# Side-chain replacements in a nanobody against a biotin carboxyl carrier protein

The site on this biotin carboxyl carrier protein of acetyl-CoA carboxylase, from an Acidobacteriota bacterium, mixes nonpolar side chains with exposed glutamates. A binder has to cover the nonpolar surface without leaving the neighbouring carboxylates stripped of water and short of partners. All structures and changes in binding described here are predictions, not measurements.

Target sequence: MDFDDITRILDLMREHELAEFELERDDFKLRLRKQGPAGDGGDEDVAFAIVKSPIVGTFYRAPEPGAAPYADVGQVVKKGQTLCVIEAMKLMNEITADTDGEVVKVYVENAQSVQYGERLFAIKPR

Starting nanobody: QVQLQESGGGLVQPGGSLRLSCAASGSIFTIMSMGWYRQVPGKERELVATISFNGNTRFADSARGRFTISRGNAKNTVYLQMNNLKPEDTAVYYCWSWTVGGGGTETWGQGTQVTVSS

Co-folded model of the target and the binder:
Amino acid sequence: MDFDDITRILDLMREHELAEFELERDDFKLRLRKQGPAGDGGDEDVAFAIVKSPIVGTFYRAPEPGAAPYADVGQVVKKGQTLCVIEAMKLMNEITADTDGEVVKVYVENAQSVQYGERLFAIKPR
Amino acid sequence: QVQLQESGGGLVQPGGSLRLSCAASGSIFTIMSMGWYRQVPGKERELVATISFNGNTRFADSARGRFTISRGNAKNTVYLQMNNLKPEDTAVYYCWSWTVGGGGTETWGQGTQVTVSS
């Protein structure tokens, strides 16, 4: 893979308004992240609040098997409401909403590993 | 690696009350939820009530309003207060825990019989 290939990927990200691209092969991993204008916001622009993991650990959406998730797509959450739990090194870290809003995306499946700074939820503020 | 010990079952008249206790030992720091399931012979175990590490509770519809669940001071003991008991509450009651780490694990107690009969 050379810089011409990377340029093509960047063009595709721009053309399709993609914020992130990831490619993993045997001997390398490529991750491209675009800093979008959504963080800057216009008067009529919709901006999402992105909830990120503060630690490396294991993501849990629900308190037990068969239970409803703490928060799911389409659900309105309130500030302080539990969104998930991240377990690391025998510690359970409750992740709560920083704002009122609607959950529009959940990025991680239950019981999957997450890295520091990995996206967990996108919330549309109300 | 978590062990659960139940107590408090027995025979009670309809309308009566019982309090079940469950103590956890072992690797208790990873317990996300504890609670109670029950089983009538020939049927699957069914949820009665759970309480999570942050105090949130869940109840089966049949238990809502009649049963309460709480944790002890050390948070490794769970109590089920059962009020206004009915004959259909007769079952073996199992303490249950859900621990996290390594994808999650259920742990079950040995069960305690609750019989509601005249």

Numbering runs sequentially along each chain and follows no antibody scheme. At the outset, the nanobody's Met32, Phe53 and Val100 cover a patch formed by the target's Tyr60, Val85 and Met92. Its Ser33, Thr50, Arg58, Trp96 and Trp98 surround Glu64 in an adjacent target loop. Each mutant is built on the best design so far, the incumbent, and compared with it. All replacements are in the nanobody.

## Phenylalanine 53 to tyrosine

Given phenylalanine 53 to tyrosine, the mutant is expected to equal the incumbent in binding. Phe53, in CDR2, packs against the target's Val85 and Met92. Tyrosine keeps Met92 and gives up Val85, but packs against and hydrogen bonds to the target's Glu94, while the nanobody's Asn54 loses its packing there. Gains and losses appear to cancel, and Phe53 stays.

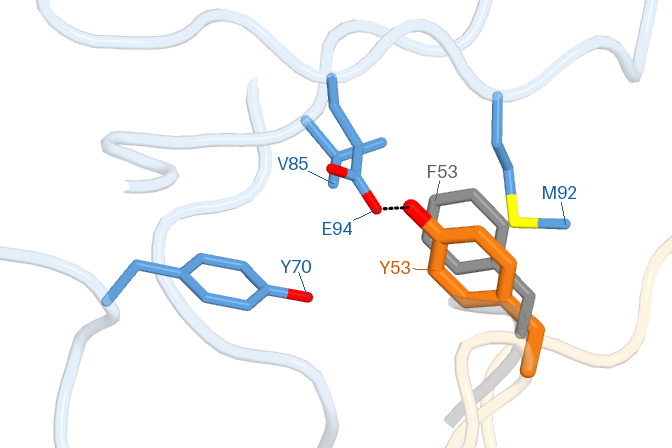
Phenylalanine 53 (gray) to tyrosine (orange), with the target's Tyr70, Val85, Met92 and Glu94 in blue. These views use one predicted model apiece and draw its polar contacts as dashes; the text counts only contacts that most of the models share.

## Arginine 58 to lysine

The arginine 58 to lysine mutant is predicted to be a weaker binder than the incumbent. Arg58, in CDR2, forms a salt bridge with the target's Glu64 and lies against its Ala67. The mutant has no reliable pose. Since lysine keeps the charge, the reach and hydrogen-bonding geometry of the guanidinium group may be what matters.

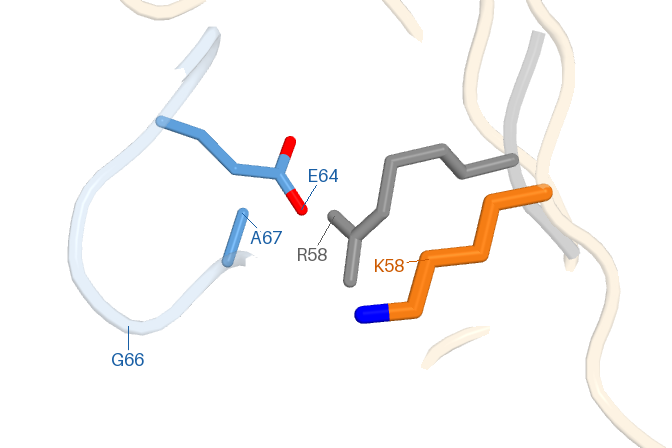
Arginine 58 to lysine, with target Glu64, Gly66 and Ala67.

## Phenylalanine 53 to isoleucine

After phenylalanine 53 to isoleucine, the nanobody is predicted to hold the target more loosely. The complex cannot be modelled with confidence. Isoleucine is nonpolar, but shorter and branched near the backbone, and may cover the target's Val85 and Met92 less well than a flat ring.

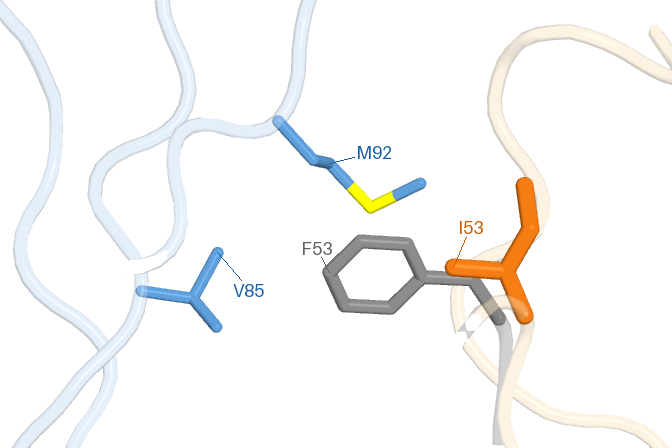
Phenylalanine 53 to isoleucine, laid onto the earlier pose, with target Val85 and Met92.

## Serine 52 to arginine

Serine 52 to arginine probably gives a worse binder, according to the prediction. Ser52, in CDR2, only grazes the target's Pro63, and the mutant's placement is uncertain. A long cation might seem suited to an acidic site, but this position faces a proline and may lack room for it.

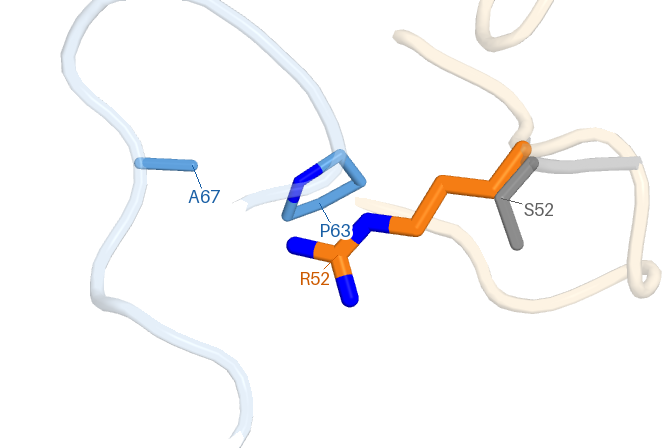
Serine 52 to arginine, with target Pro63 and Ala67.

## Serine 33 to tyrosine and threonine 50 to isoleucine

With serine 33 to tyrosine and threonine 50 to isoleucine, the mutant is expected to fall short of the incumbent. Ser33 (CDR1) and Thr50 (CDR2) both hydrogen bond to the target's Glu64, and Ser33 also bonds to the backbone of its Pro63. No dependable pose emerges. Replacing these small donors could crowd the loop and leave the carboxylate poorly paired, though neither replacement is tested alone.

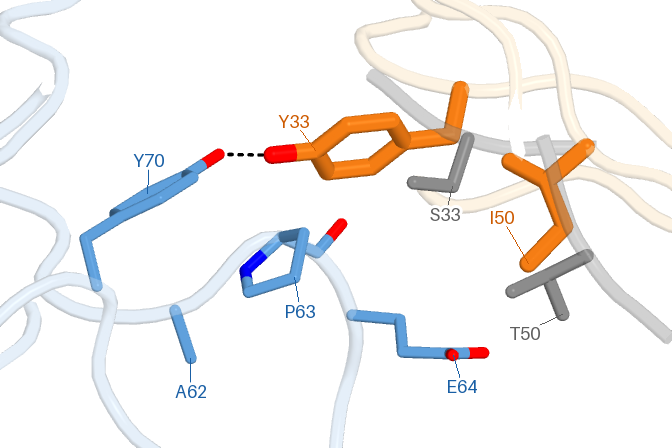
Serine 33 to tyrosine and threonine 50 to isoleucine, with target Ala62, Pro63, Glu64 and Tyr70.

## Phenylalanine 53 to valine and glycine 104 to asparagine

The mutant combining phenylalanine 53 to valine with glycine 104 to asparagine is a weaker predicted binder. Its binding mode is unresolved. Valine offers the target's Val85 and Met92 even less surface than isoleucine does. Gly104, in CDR3, only brushes the target's Tyr60, and the effect of asparagine there cannot be separated out.

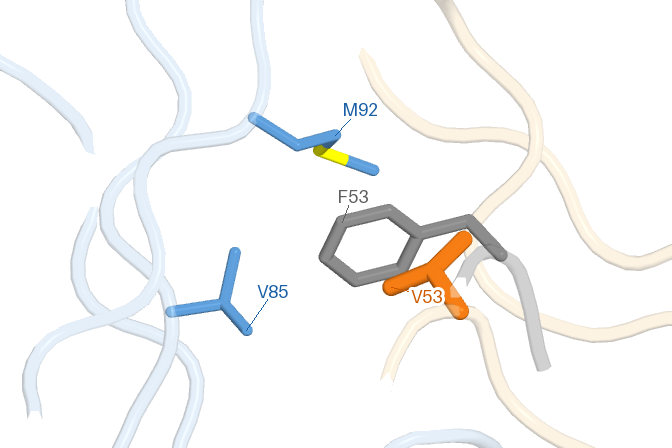
Phenylalanine 53 to valine, with target Val85 and Met92.

## Phenylalanine 29 to threonine and threonine 30 to glycine

After phenylalanine 29 to threonine and threonine 30 to glycine, the nanobody is predicted to hold the target more tightly. In CDR1, Phe29 makes only glancing contact with the target's Lys90 and Met92, while Thr30 packs against Lys90. In the mutant, Thr29 takes over that packing and Gly30 hardly touches the target.

The nanobody's Met32 also exchanges the target's Tyr60 and Met92 for Tyr70, and its Val100 loses Met92. Shedding a little-used ring and adding a flexible glycine may let CDR1 settle better, but the contacts alone do not explain the gain. Both replacements are carried forward.

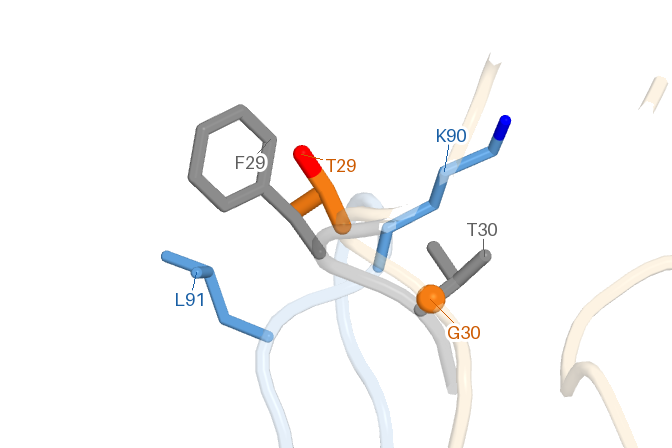
Phenylalanine 29 to threonine and threonine 30 to glycine, with target Lys90 and Leu91.

## Isoleucine 31 to valine and serine 33 to aspartate

Isoleucine 31 to valine with serine 33 to aspartate is predicted to make a far worse binder. Ile31, in CDR1, scarcely meets the target's Met92, whereas Ser33 hydrogen bonds to its Pro63 backbone and Glu64. The mutant has no trustworthy pose. Aspartate is the likelier cause, since it would put a negative charge beside Glu64, but it is not tested alone.

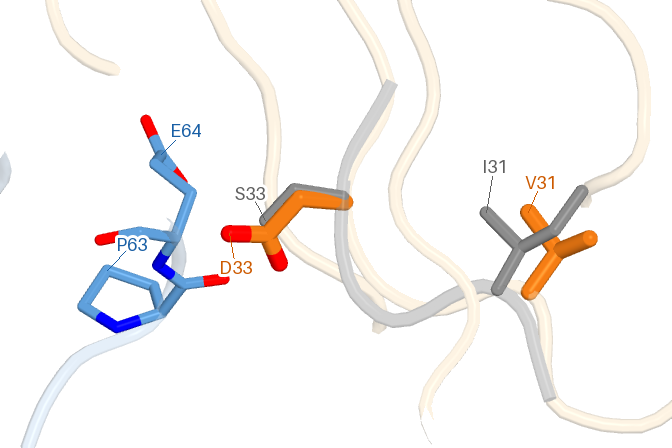
Isoleucine 31 to valine and serine 33 to aspartate, laid onto the earlier pose, with target Pro63 and Glu64.

## Phenylalanine 53 to leucine

Given phenylalanine 53 to leucine, the mutant is expected to bind less well than the incumbent, and it cannot be placed reliably. Leucine branches farther from the backbone than isoleucine yet also falls short. With tyrosine tolerated, this suggests that the target's Val85 and Met92 patch favors an aromatic ring over aliphatic bulk.

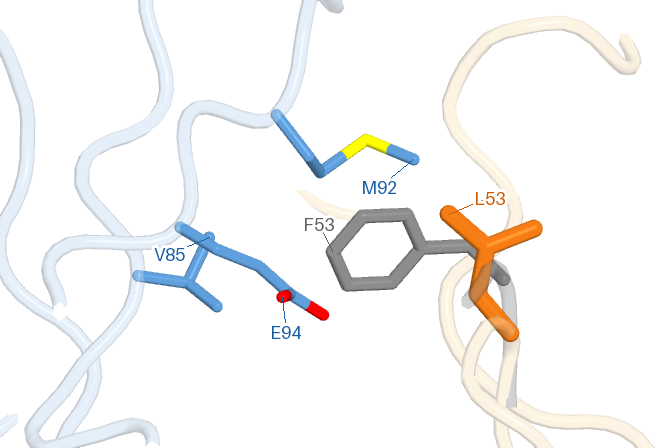
Phenylalanine 53 to leucine, with target Val85, Met92 and Glu94.

## Asparagine 56 to glutamine and tryptophan 96 to tyrosine

The mutant with asparagine 56 to glutamine and tryptophan 96 to tyrosine is a stronger predicted binder. Asn56, in CDR2, has no stable contact, while glutamine, one methylene longer, hydrogen bonds to the target's Thr82. In CDR3, Tyr96 packs against the target's Glu64 as Trp96 does. The nanobody's Val100 also regains Met92, and its Glu106 meets the target's Pro65. The longer amide and the smaller ring may each contribute, and both are carried forward.

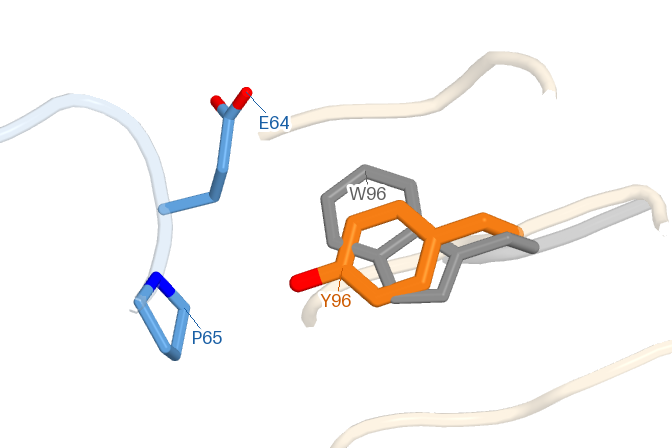
Tryptophan 96 to tyrosine, with target Glu64 and Pro65.

## Serine 33 to isoleucine and phenylalanine 53 to leucine

After serine 33 to isoleucine and phenylalanine 53 to leucine, the predicted hold on the target is far looser. No credible pose results. Leucine alone is unfavorable in the earlier background, and isoleucine removes the hydroxyl that bonds to the target's Glu64. The larger drop is consistent with damage to both parts of the site.

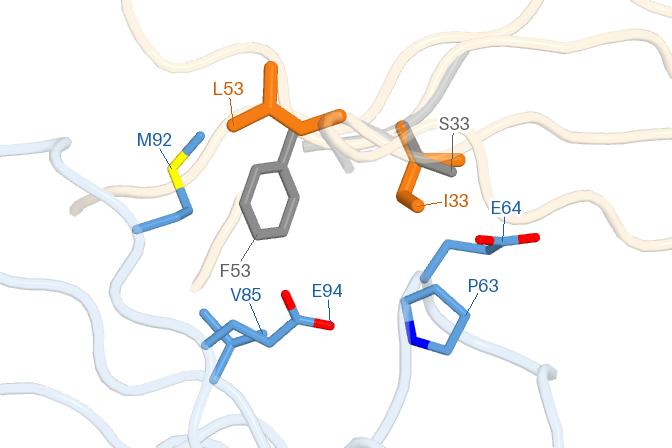
Serine 33 to isoleucine and phenylalanine 53 to leucine, laid onto the earlier pose, with target Pro63, Glu64, Val85, Met92 and Glu94.

## Arginine 58 to lysine in the updated background

Arginine 58 to lysine, made in the current incumbent, is predicted to give a worse binder. This time the contacts can be read: Lys58 loses both the salt bridge and the packing with the target's Glu64, and only skims Ala67. Positive charge alone apparently does not secure the pairing.

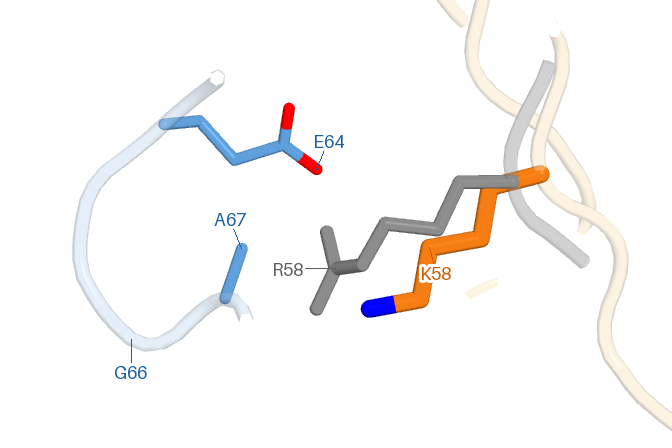
Arginine 58 to lysine, with target Glu64, Gly66 and Ala67.

## Threonine 99 to serine

Given threonine 99 to serine, the mutant is expected to match the incumbent. Neither side chain at this CDR3 position makes lasting contact with the target, so the methyl group seems dispensable. A hydrogen bond from the nanobody's Gly101 backbone to the target's Tyr60 appears without a clear benefit, and Thr99 stays.

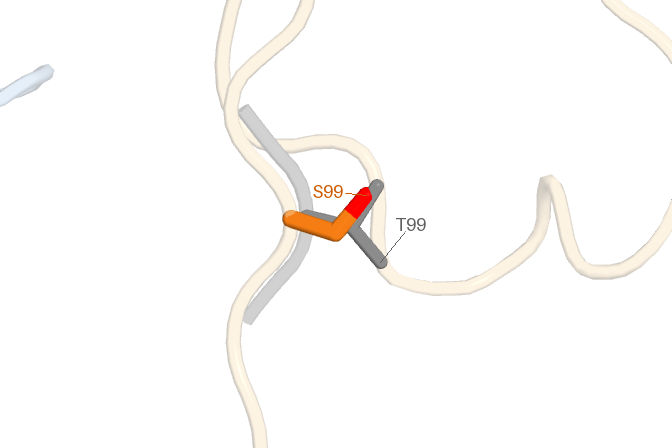
Threonine 99 to serine, with no target residue near enough to be drawn.

## Valine 100 to tryptophan

The valine 100 to tryptophan mutant is predicted to be a far weaker binder. Val100, in CDR3, sits against the target's Tyr60, Glu87 and Met92. Tryptophan loses Tyr60 and makes only marginal contact with the others. The nanobody's Thr29, Met32 and Glu106 also lose packing, while its Ser52, Phe53 and Tyr96 gain contacts. The indole seems too large for the spot and may shift the whole interface.

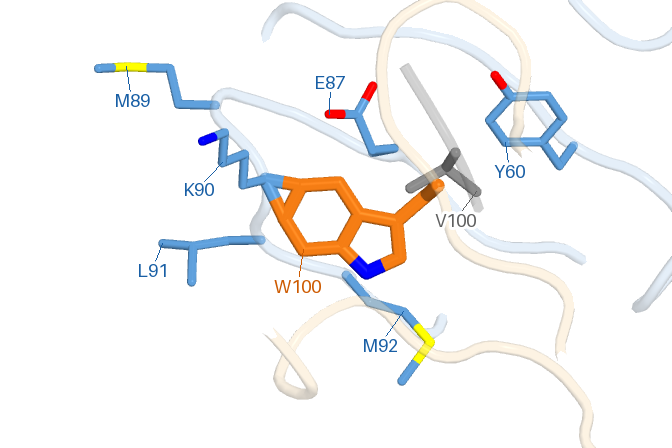
Valine 100 to tryptophan, with target Tyr60, Glu87, Met89, Lys90, Leu91 and Met92.

## Methionine 32 to leucine and serine 52 to phenylalanine

After methionine 32 to leucine and serine 52 to phenylalanine, the nanobody is expected to hold on far more loosely. Met32, in CDR1, packs among the target's Pro63, Tyr70 and Val85, and the mutant has no well-defined pose. Branched leucine may fit there less well than flexible methionine. Phenylalanine, like arginine, may also overfill position 52. Either or both could be responsible.

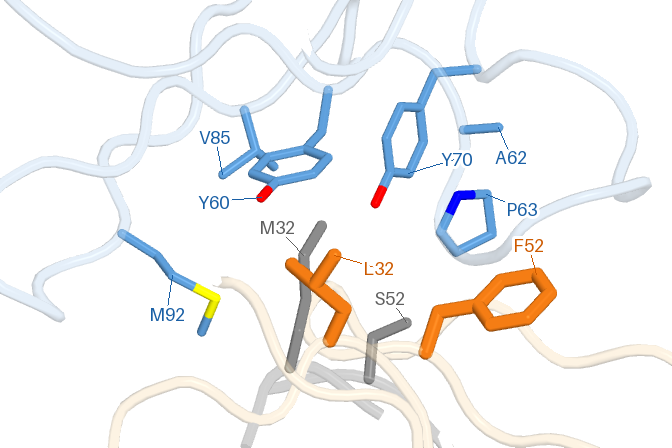
Methionine 32 to leucine and serine 52 to phenylalanine, with target Tyr60, Ala62, Pro63, Tyr70, Val85 and Met92.

## Serine 33 to threonine

Serine 33 to threonine probably gives a better binder, by prediction. In the incumbent, Ser33 packs against and hydrogen bonds to the target's Glu64. Thr33 keeps the packing but bonds to the backbone of the target's Pro63 instead. Unlike tyrosine, aspartate or isoleucine, threonine remains a small hydrogen-bond donor, and its methyl group may help orient the hydroxyl. It is carried forward.

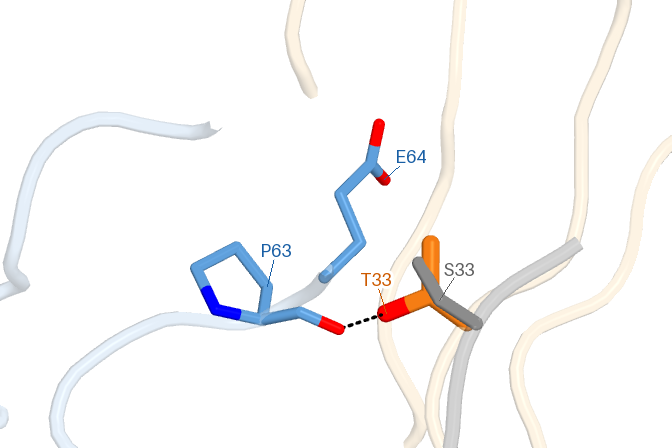
Serine 33 to threonine, with target Pro63 and Glu64.

## Glycine 104 to threonine

Given glycine 104 to threonine, the mutant is expected to surpass the incumbent. Gly104 has no persistent contact, whereas Thr104 packs against the target's Tyr60, and the nanobody's Met32 regains Met92. Threonine plausibly supplies a compact surface for the ring and may stiffen a glycine-rich CDR3. The earlier asparagine mutant is no counterexample, because it also lacks Phe53. Thr104 is retained.

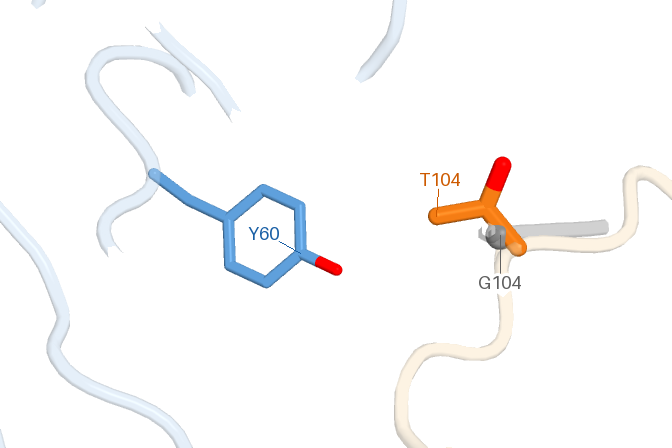
Glycine 104 to threonine, with target Tyr60.

## Phenylalanine 53 to asparagine and arginine 58 to aspartate

The mutant with phenylalanine 53 to asparagine and arginine 58 to aspartate is a far weaker predicted binder. Its pose is undetermined. Asparagine removes the ring from the target's Val85 and Met92, and aspartate replaces the salt-bridge partner of its Glu64 with a like charge. Both are plausible causes.

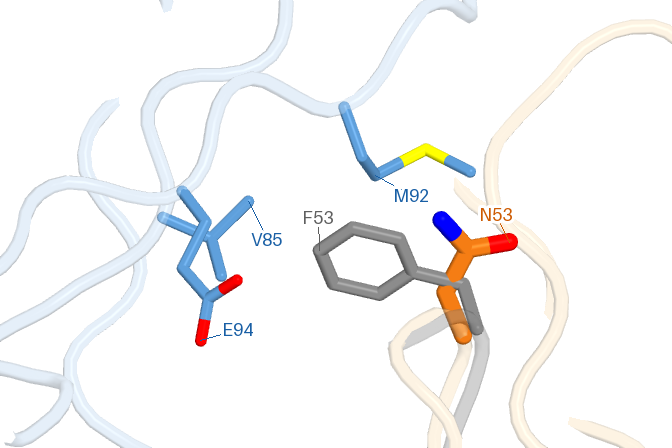
Phenylalanine 53 to asparagine and arginine 58 to aspartate, laid onto the earlier pose, with target Val85, Met92 and Glu94.

## The best design

The best design carries Thr29, Gly30, Thr33, Gln56, Tyr96 and Thr104. It is predicted to bind far better than the starting nanobody, and its interface is modelled with moderate confidence.

Best sequence: QVQLQESGGGLVQPGGSLRLSCAASGSITGIMTMGWYRQVPGKERELVATISFNGQTRFADSARGRFTISRGNAKNTVYLQMNNLKPEDTAVYYCYSWTVGGGTTETWGQGTQVTVSS

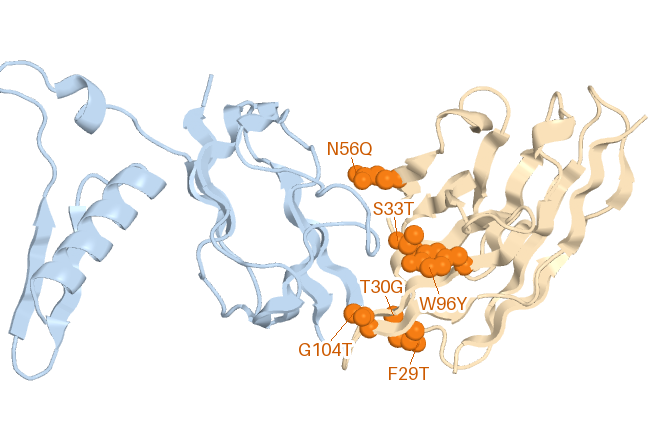
The whole complex, with the target pale blue, the nanobody pale orange and the changed side chains as orange spheres.

## What the predictions favor

At the target's Pro63 to Pro65 loop, the predictions favor arginine at nanobody position 58 to pair with Glu64, and a small hydroxyl residue at 33, preferably threonine, to bond to the backbone. Thr50, Tyr96, Trp98 and Glu106 pack around this loop.

On the nonpolar patch, they favor an aromatic ring at 53 over the target's Val85 and Met92, with the nanobody's Met32 alongside. Compact side chains at 100 and 104 suit the target's Tyr60. At the rim, the amides of Asn54 and Gln56 bond to the target's Glu94 and Thr82. Gln56 and Tyr96 are supported only as a pair, as are Thr29 and Gly30.

The predictions argue against lysine at 58, aliphatic residues at 53, tryptophan at 100 and bulk at 52. On the evidence of combined mutants only, they also disfavor acidic residues facing the target's Glu64 and large or nonpolar residues at 33.